User: The target is an HTH crp-type domain-containing protein from Streptomycetaceae.

Target sequence: MMLYSSTALWSILPDLDLPPATMRVLARLQSVQQPGGLIVESQVDMAGALGLSQVTVSRSMRTLRERNLVIGPRGAKRLHPLIAGYASSEDYERAAIEAVRRDDIPDITVPLYVQPPPRVGHAPPLSAVS

Starting nanobody, numbered sequentially along the chain: QVQLAETGGGLVQPGGARTLSCAASESISDFLGVGWYRQAPGKPRELVAEITRSFRTEYGDSLKGRFTISRDNAANTVNLQMNNLAPEDTALYYCNALLPRGFRLRRYWGQGTQVTVSS

Predicted complex (target, then binder):
């Protein structure tokens, strides 16, 4: 099955400033994801496929989770919806809606030295009413 | 950034009808989803209706059949037709939009418009 992927990853990648091994792990996740960004490949198999140590893969995965590029509970990890692949644009729309329906999806984070200034005067959802 | 403005609220008699409209400061054709949520006093916010960029619709579990959502990309509005209104429909109705922005995938919310169904 062919997956549709947005160009969002490429537009933010320069600002992520990822270590080279972490970039390779991210690329592997992109290539082997199931629809919706679902990650089912084990770190052992990923390490073998990339020629990396399991420690390196584990550290790379930790970095990806810290940046919210990989989100979700341990048993159901997935790529952030902004960078995940989908079977169709309709599936992307549905998945994005479902992902934020219970709670907002966390922002992808960048190193502090490249972060934009905090927003001021922006009204957050509903909390601005209280 | 994204500004959403609801209109059409007010007082309505039981059994009545009302159309809510939501205007956006940006093109709604780019929103992944846009729609309506509502919150009655003392209750959690709940989905009323949502329409995707692909024009697929979803309604809250207890609301199907009475409410209809539509979007008009040319007018840049999202409309909610509410029929056969009952006191339990009394709530603050919020327009919302889902779109990606830079590092974020978030819902943006309007200020809400009150619909009150008199008892």
């Amino acid at each position: 099955m062919m997956l549709y992927s947005s160009t969002a990853l490429w537009s933010i990648l320069p600002d992520l400033d990822l270590p080279p091994a972490t970039m390779r792990v991210l690329a592997r996740l992109q290539s082997v994801q199931q629809p919706g960004g679902l990650i089912v490949e084990s770190q052992v198999d990923m390490a073998g496929a990339l020629g990396l140590s399991q420690v390196t893969v584990s550290r790379s995965m930790r970095t990806l989770r810290e940046r919210n590029l990989v989100i979700g509970p341990r048993g159901a990890k997935r790529l952030h919806p902004l960078i995940a692949g989908y079977a169709s644009s309709e599936d992307y729309e549905r998945a994005a809606i479902e992902a934020v329906r219970r709670d907002d999806i966390p922002d992808i984070t960048v190193p502090l030295y490249v972060q934009p200034p905090p927003r001021v005067g922006h009204a957050p959802p509903l909390s601005a009413v209280s | 950034q994204v500004q959403l403005a609801e209109t059409g609220g007010g007082l309505v008699q039981p059994g009545g009808a009302r159309t809510l409209s939501c205007a956006a400061s940006e093109s709604i054709s780019d929103f992944l989803g846009v729609g309506w949520y509502r919150q009655a006093p003392g209750k959690p916010r709940e989905l009323v209706a949502e329409i995707t960029r692909s024009f697929r619709t979803e309604y809250g579990d207890s609301l199907k059949g009475r409410f209809t959502i539509s979007r008009d990309n040319a007018a840049n509005t999202v409309n909610l037709q509410m029929n056969n209104l009952a006191p339990e429909d009394t709530a603050l109705y919020y327009c919302n939009a889902l779109l990606p922005r830079g590092f974020r995938l978030r819902r943006y919310w309007g200020q809400g418009t009150q619909v009150t169904v008199s008892s």

All structures and binding changes here are computed predictions, not measurements.

What does F103I in the binder's CDR3 do?

Model: Predicted affinity decreases. Phe103 rests against the target's Ile12, Asp15, Ile108 and Val110, with a hydrogen bond between its backbone and that of Ile108. Isoleucine keeps the hydrophobic partners but loses Asp15 and that bond. A broad aromatic ring may cover this largely nonpolar patch better than a smaller, branched side chain.

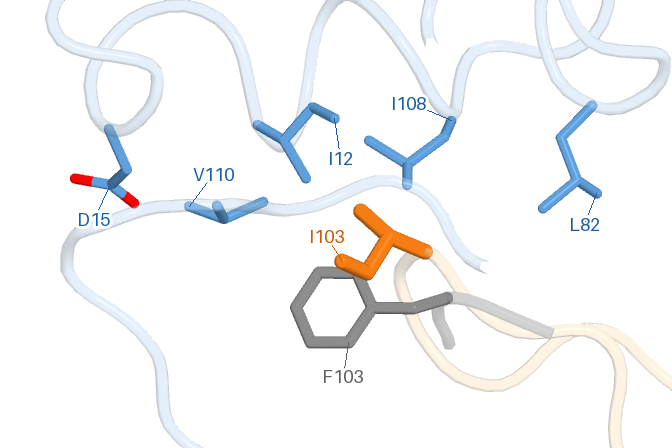
F103I near target Ile12, Asp15, Ile108 and Val110, with the old side chain gray, the new one orange and target residues blue. Each close-up shows one of several predicted models, with close polar atoms joined by dashes; a bond that most other predictions lack is treated as absent in the text.

User: What about L32F in CDR1?

Model: The modelled interface deteriorates sharply. Leu32 sits against Tyr92 and Glu93 on a target helix, whereas the phenylalanine variant cannot be placed reliably. The ring may be too bulky for this spot.

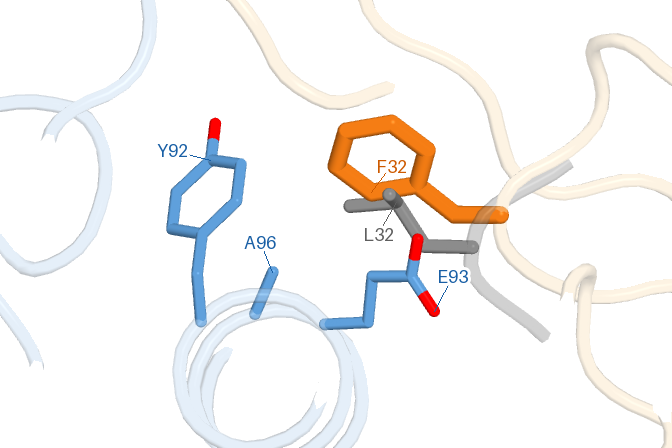
L32F beside target Tyr92, Glu93 and Ala96.

User: How does R53Y in CDR2 fare?

Model: It gives a poorer predicted binder. Arg53 lies against the target's Glu93 and forms a salt bridge with it. Tyrosine only grazes that residue, and the binder shifts, suggesting that the ring adds bulk without supplying a replacement polar bond.

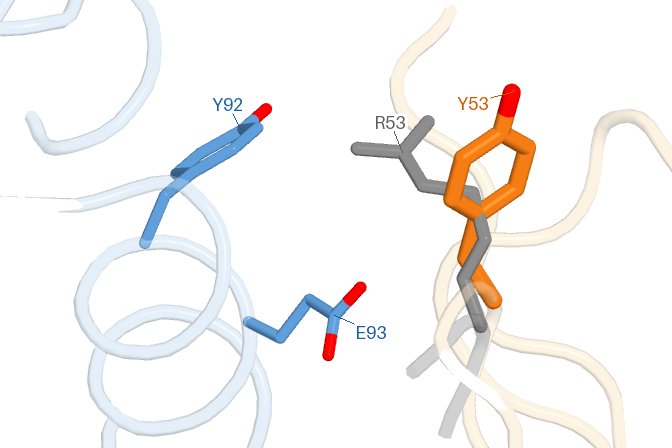
R53Y with target Tyr92 and Glu93.

User: And next door, S54P?

Model: This mutation is predicted to be very harmful. Ser54 touches the target's Glu90 and hydrogen-bonds to Glu93 through both backbone and side chain. With proline, no dependable binding arrangement emerges. Proline has neither a backbone NH nor a hydroxyl, so it probably forfeits both bonds, and it may also distort the loop.

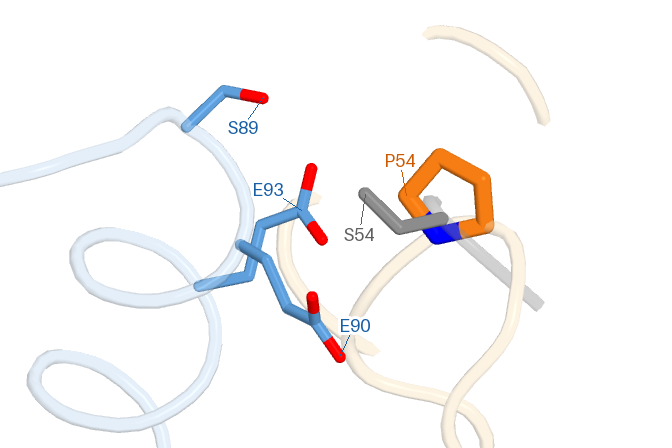
S54P laid onto the earlier design's pose, near target Ser89, Glu90 and Glu93.

User: What happens with S54F?

Model: Predicted affinity decreases steeply, and the binder's position becomes uncertain. Phenylalanine cannot reproduce serine's side-chain hydrogen bond to target Glu93, and a large nonpolar group is plausibly a poor match for this acidic surface.

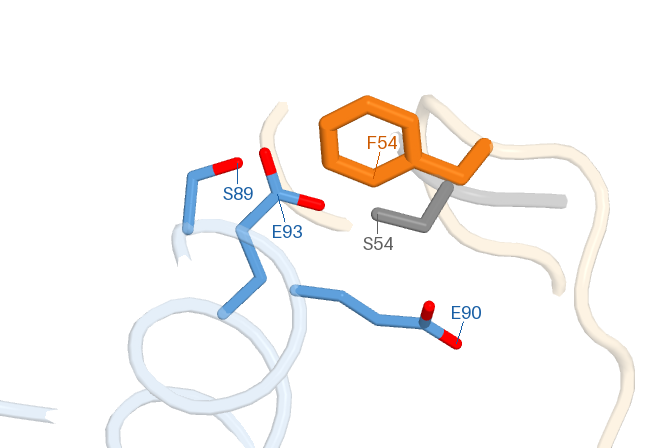
S54F alongside target Ser89, Glu90 and Glu93.

User: What does S54N give?

Model: A much poorer predicted binder, again with no trustworthy placement. Asparagine can form hydrogen bonds, so polarity alone is evidently insufficient. Its amide may have the wrong geometry to replace serine's bond to target Glu93.

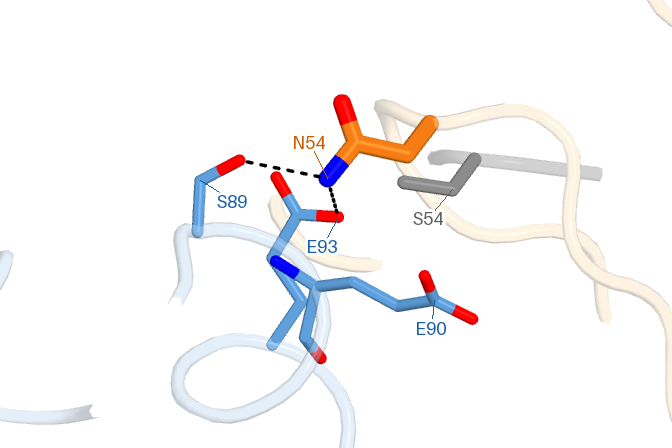
S54N next to target Ser89, Glu90 and Glu93.

User: How about R104L and R107P together in CDR3?

Model: The modelled interface deteriorates badly. Binder Arg104 forms a salt bridge with target Asp107, while binder Arg107 leans on target Val100, near the like-charged Arg101. The variant's placement is too uncertain to describe new contacts. Losing the charge pair or constraining the backbone with proline could be responsible, but this trial cannot separate them.

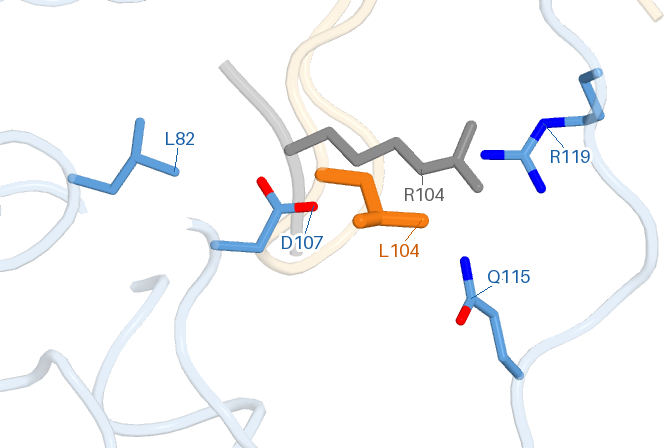
R104L with target Leu82, Asp107, Gln115 and Arg119.

User: What is the effect of P100W in CDR3?

Model: It is predicted to be harmful. Pro100 touches the target's Leu82, and tryptophan keeps that contact while adding packing and a hydrogen bond with Tyr92. However, the binder moves: its Leu98 leaves target Ala96, and its Phe103 loses target Asp15 and the backbone bond to Ile108. Accommodating the large ring seems to cost more elsewhere than it gains locally.

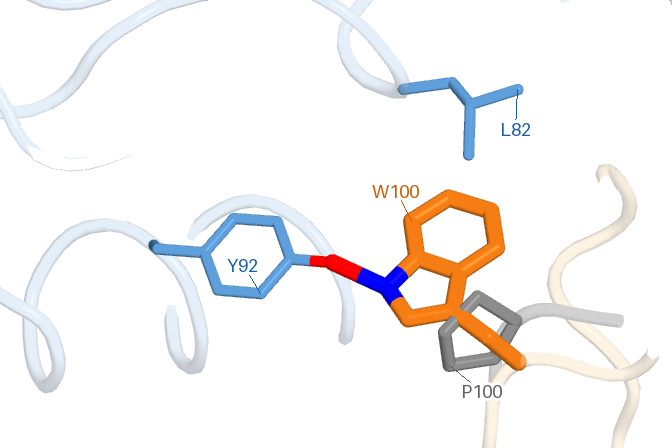
P100W beside target Leu82 and Tyr92.

User: And F103W combined with R106K?

Model: Predicted affinity is about unchanged, so the starting sequence remains the working design. Trp103 retains the target's Ile12, Ile108 and Val110 but gives up Asp15 and the backbone bond. Lys106 has no lasting contact, whereas Arg106 pairs with target Asp107. Isoleucine at 103 loses the same contacts as tryptophan yet fares worse, which hints that aromatic bulk matters, although the second mutation clouds the comparison.

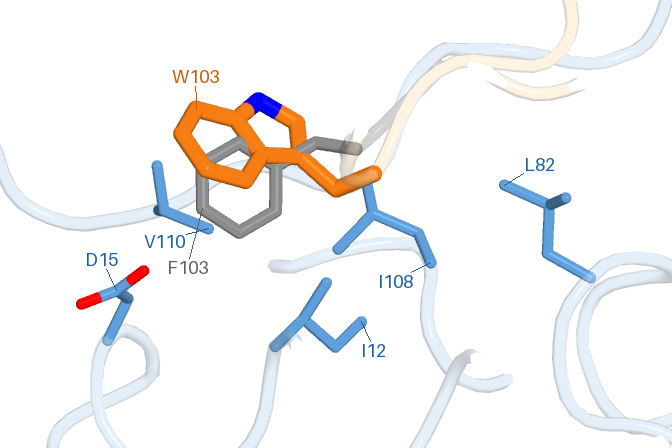
F103W among target Ile12, Asp15, Ile108 and Val110.

User: What does T52S do in CDR2?

Model: The modelled interface improves, and this becomes the working design. Thr52 hydrogen-bonds to the target's Glu93 and nestles against it and Ile97, while serine, one methyl group smaller, only brushes them. Binder Arg56 also loses its packing and salt bridge with target Glu90. These losses do not explain the improvement.

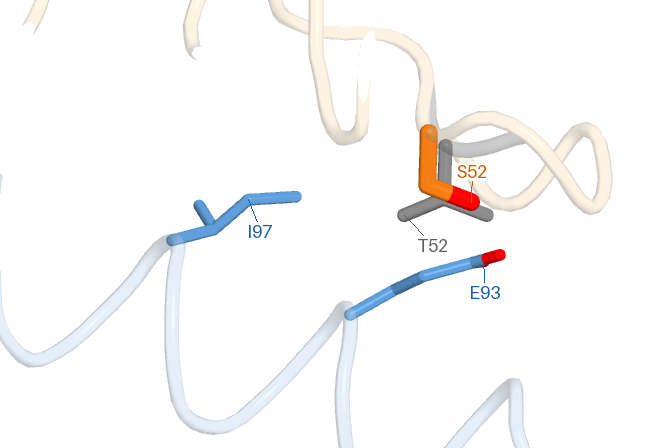
T52S near target Glu93 and Ile97.

User: On that background, what about L98K in CDR3?

Model: Predicted affinity increases, and the mutation is carried forward. Leu98 contacts the target's Ala96, Ile97 and Val100. Lysine keeps the latter two, presumably through its hydrocarbon stem, although its charge lies near target Arg101.

The binder also repositions. Its Arg107 moves away from target Arg101 and pairs with Asp103, and its Arg56 regains the bridge to target Glu90, while its Glu50 and Arg53 lose some packing. The benefit may come from better charge pairing across the interface.

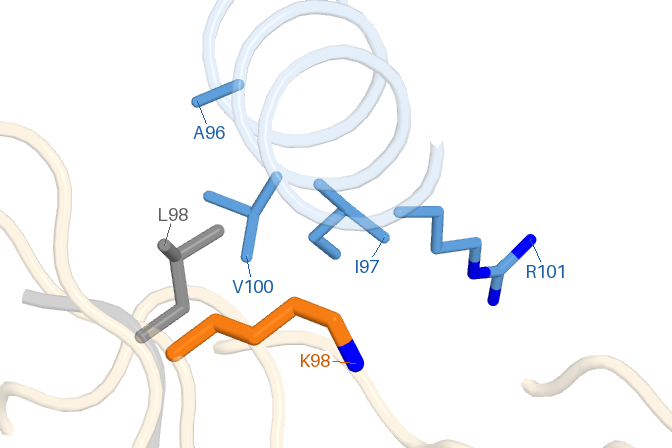
L98K with target Ala96, Ile97, Val100 and Arg101.

User: What comes of V34I in CDR1 together with P100V?

Model: The result is a better predicted binder, so both join the working design. Neither valine nor isoleucine at 34 holds a steady target contact. Pro100 by now only skims the target's Leu82 and Tyr92, whereas valine settles against Leu82, a compact hydrophobic match.

As the binder shifts, its Leu32 reaches target Ala96, its Ser52 hydrogen-bonds to target Glu93, and its Phe103 trades target Val110 for Ala8. The bridge from binder Arg56 to Glu90 is lost. Position 34 could act indirectly on loop shape, so neither mutation gets sole credit.

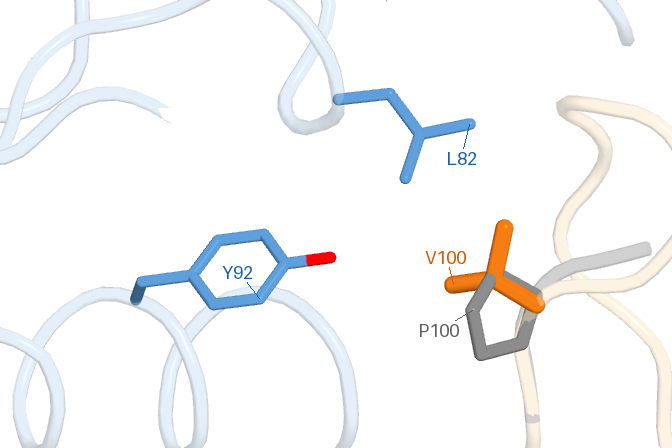
P100V near target Leu82 and Tyr92, with the old binder laid onto the new pose.

User: How does R53G compare with that design?

Model: It is predicted to be harmless, but brings no gain and is not kept. Arginine's salt bridge to target Glu93 gives way to a backbone hydrogen bond from glycine to the same residue. Taken with the earlier tyrosine trial, this suggests that some polar link to Glu93 matters more than the positive charge itself.

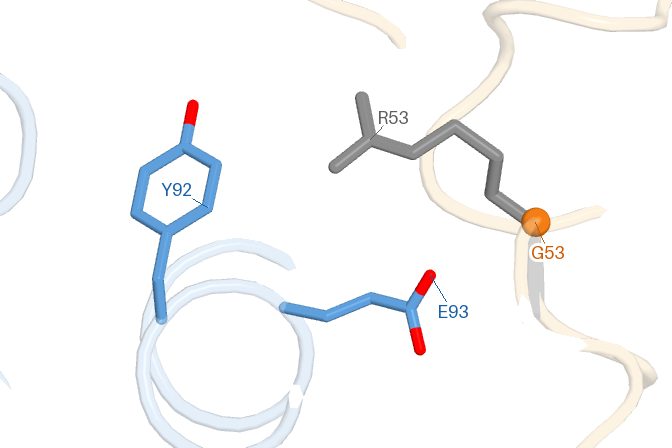
R53G beside target Tyr92 and Glu93.

User: What about L105F in CDR3?

Model: Predicted affinity stays about level, and the working design keeps leucine. Leu105 touches the target's Leu82 and Val100, and phenylalanine extends this to His80, Pro81, Ala96, Ala99 and Ile105. Meanwhile, binder Arg56 replaces Arg53 as the salt-bridge partner of target Glu93. This mostly hydrophobic patch appears to have room for a ring, but the added contacts bring no clear advantage.

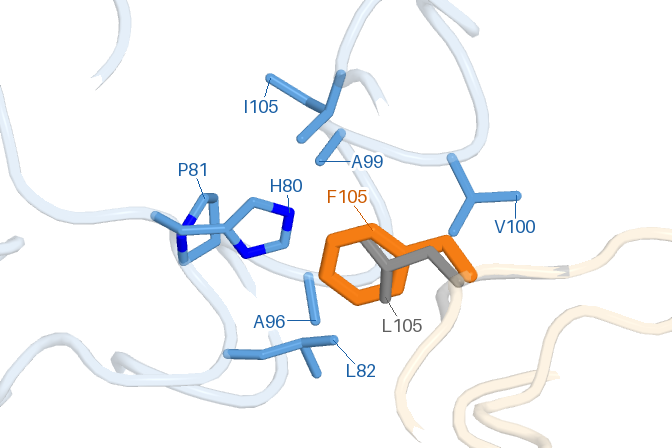
L105F among target His80, Pro81, Leu82, Ala96, Ala99, Val100 and Ile105.

User: And F103S with L105R?

Model: The modelled interface deteriorates. Phe103 covers the target's Ala8, Ser11 and Ile12, while serine touches Ile12 and hydrogen-bonds to the Ala8 backbone. Arginine at 105 gives up target Leu82 but keeps Val100, bonds to the backbones of Ala99, Arg102 and Ile105, and forms a salt bridge with Asp107.

Elsewhere, despite some new contacts, binder Leu32 loses target Tyr92, Arg53 loses its bridge to Glu93, and Lys98 loses Ile97. The new polar bonds may not repay the lost hydrophobic packing, though either mutation could be responsible. Neither is kept.

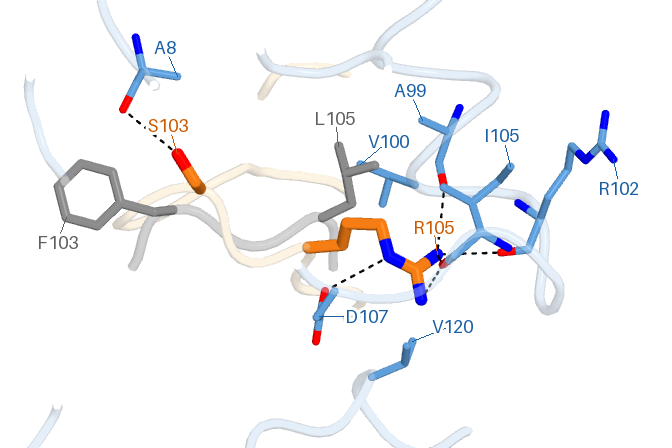
L105R and F103S with target Ala8, Ala99, Val100, Arg102, Ile105 and Asp107.

User: What does S54R do?

Model: Predicted affinity is essentially the same, so serine stays. Arginine loses serine's hydrogen bonds to target Glu93, but lies along Glu90 and Glu93 and forms a salt bridge with Glu90. Binder Arg56 gains a bridge to Glu93, while binder Leu32 loses target Tyr92. Charge pairing may compensate in a way that proline, phenylalanine and asparagine cannot, although those trials use the starting background.

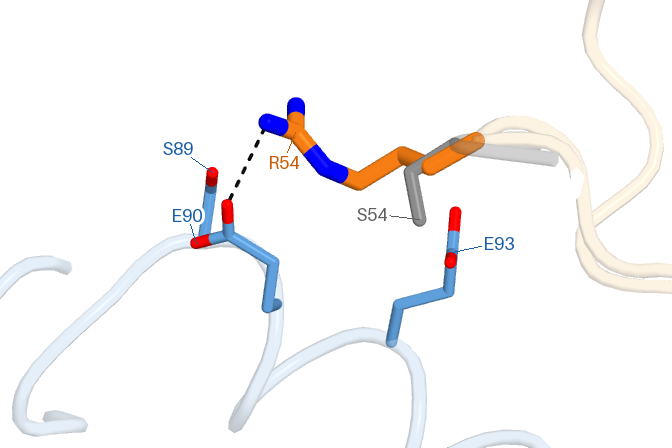
S54R near target Ser89, Glu90 and Glu93.

User: Which design comes out best overall?

Model: The one carrying V34I, T52S, L98K and P100V. It is a far better predicted binder than the start, with a confidently modelled interface.

Its sequence: QVQLAETGGGLVQPGGARTLSCAASESISDFLGIGWYRQAPGKPRELVAEISRSFRTEYGDSLKGRFTISRDNAANTVNLQMNNLAPEDTALYYCNAKLVRGFRLRRYWGQGTQVTVSS

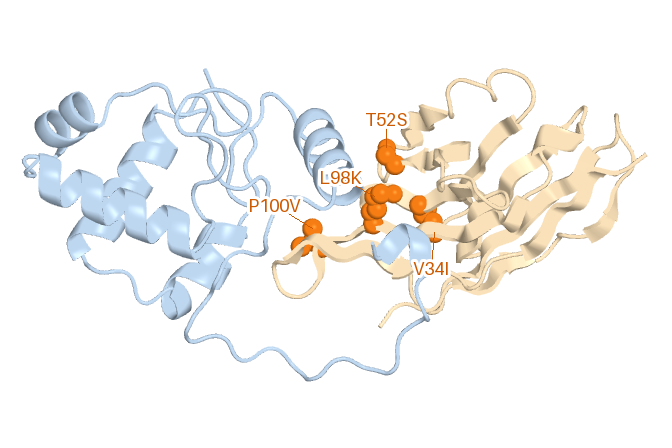
The whole final complex, with the target pale blue, the binder pale orange and side chains that differ from the start as orange spheres.

User: What does this target want from a binder?

Model: The predictions favor a polar CDR2 that engages target Glu93, here through Ser52, Arg53 and Ser54, while binder Glu50 and Glu58 pair with target Arg101. Glycine at 53 and arginine at 54 are each tolerated, and both keep a polar link to the acidic helix.

In CDR3, they favor lysine over leucine at 98 and an aromatic residue at 103 against target Ile12. Binder Arg104 and Arg106 meet target Asp107, and binder Arg107 meets target Asp103, though the bridge from 106 may be dispensable. Modest hydrophobic side chains complete the fit: Leu32 against target Tyr92 and Ala96, and binder Val100, introduced together with Ile34, against target Leu82. Position 105 accepts leucine or phenylalanine.

The predictions argue against phenylalanine at 32, tyrosine at 53, tryptophan at 100, isoleucine at 103, and proline, phenylalanine or asparagine at 54. They also disfavor R104L with R107P, and F103S with L105R, each judged only as a pair.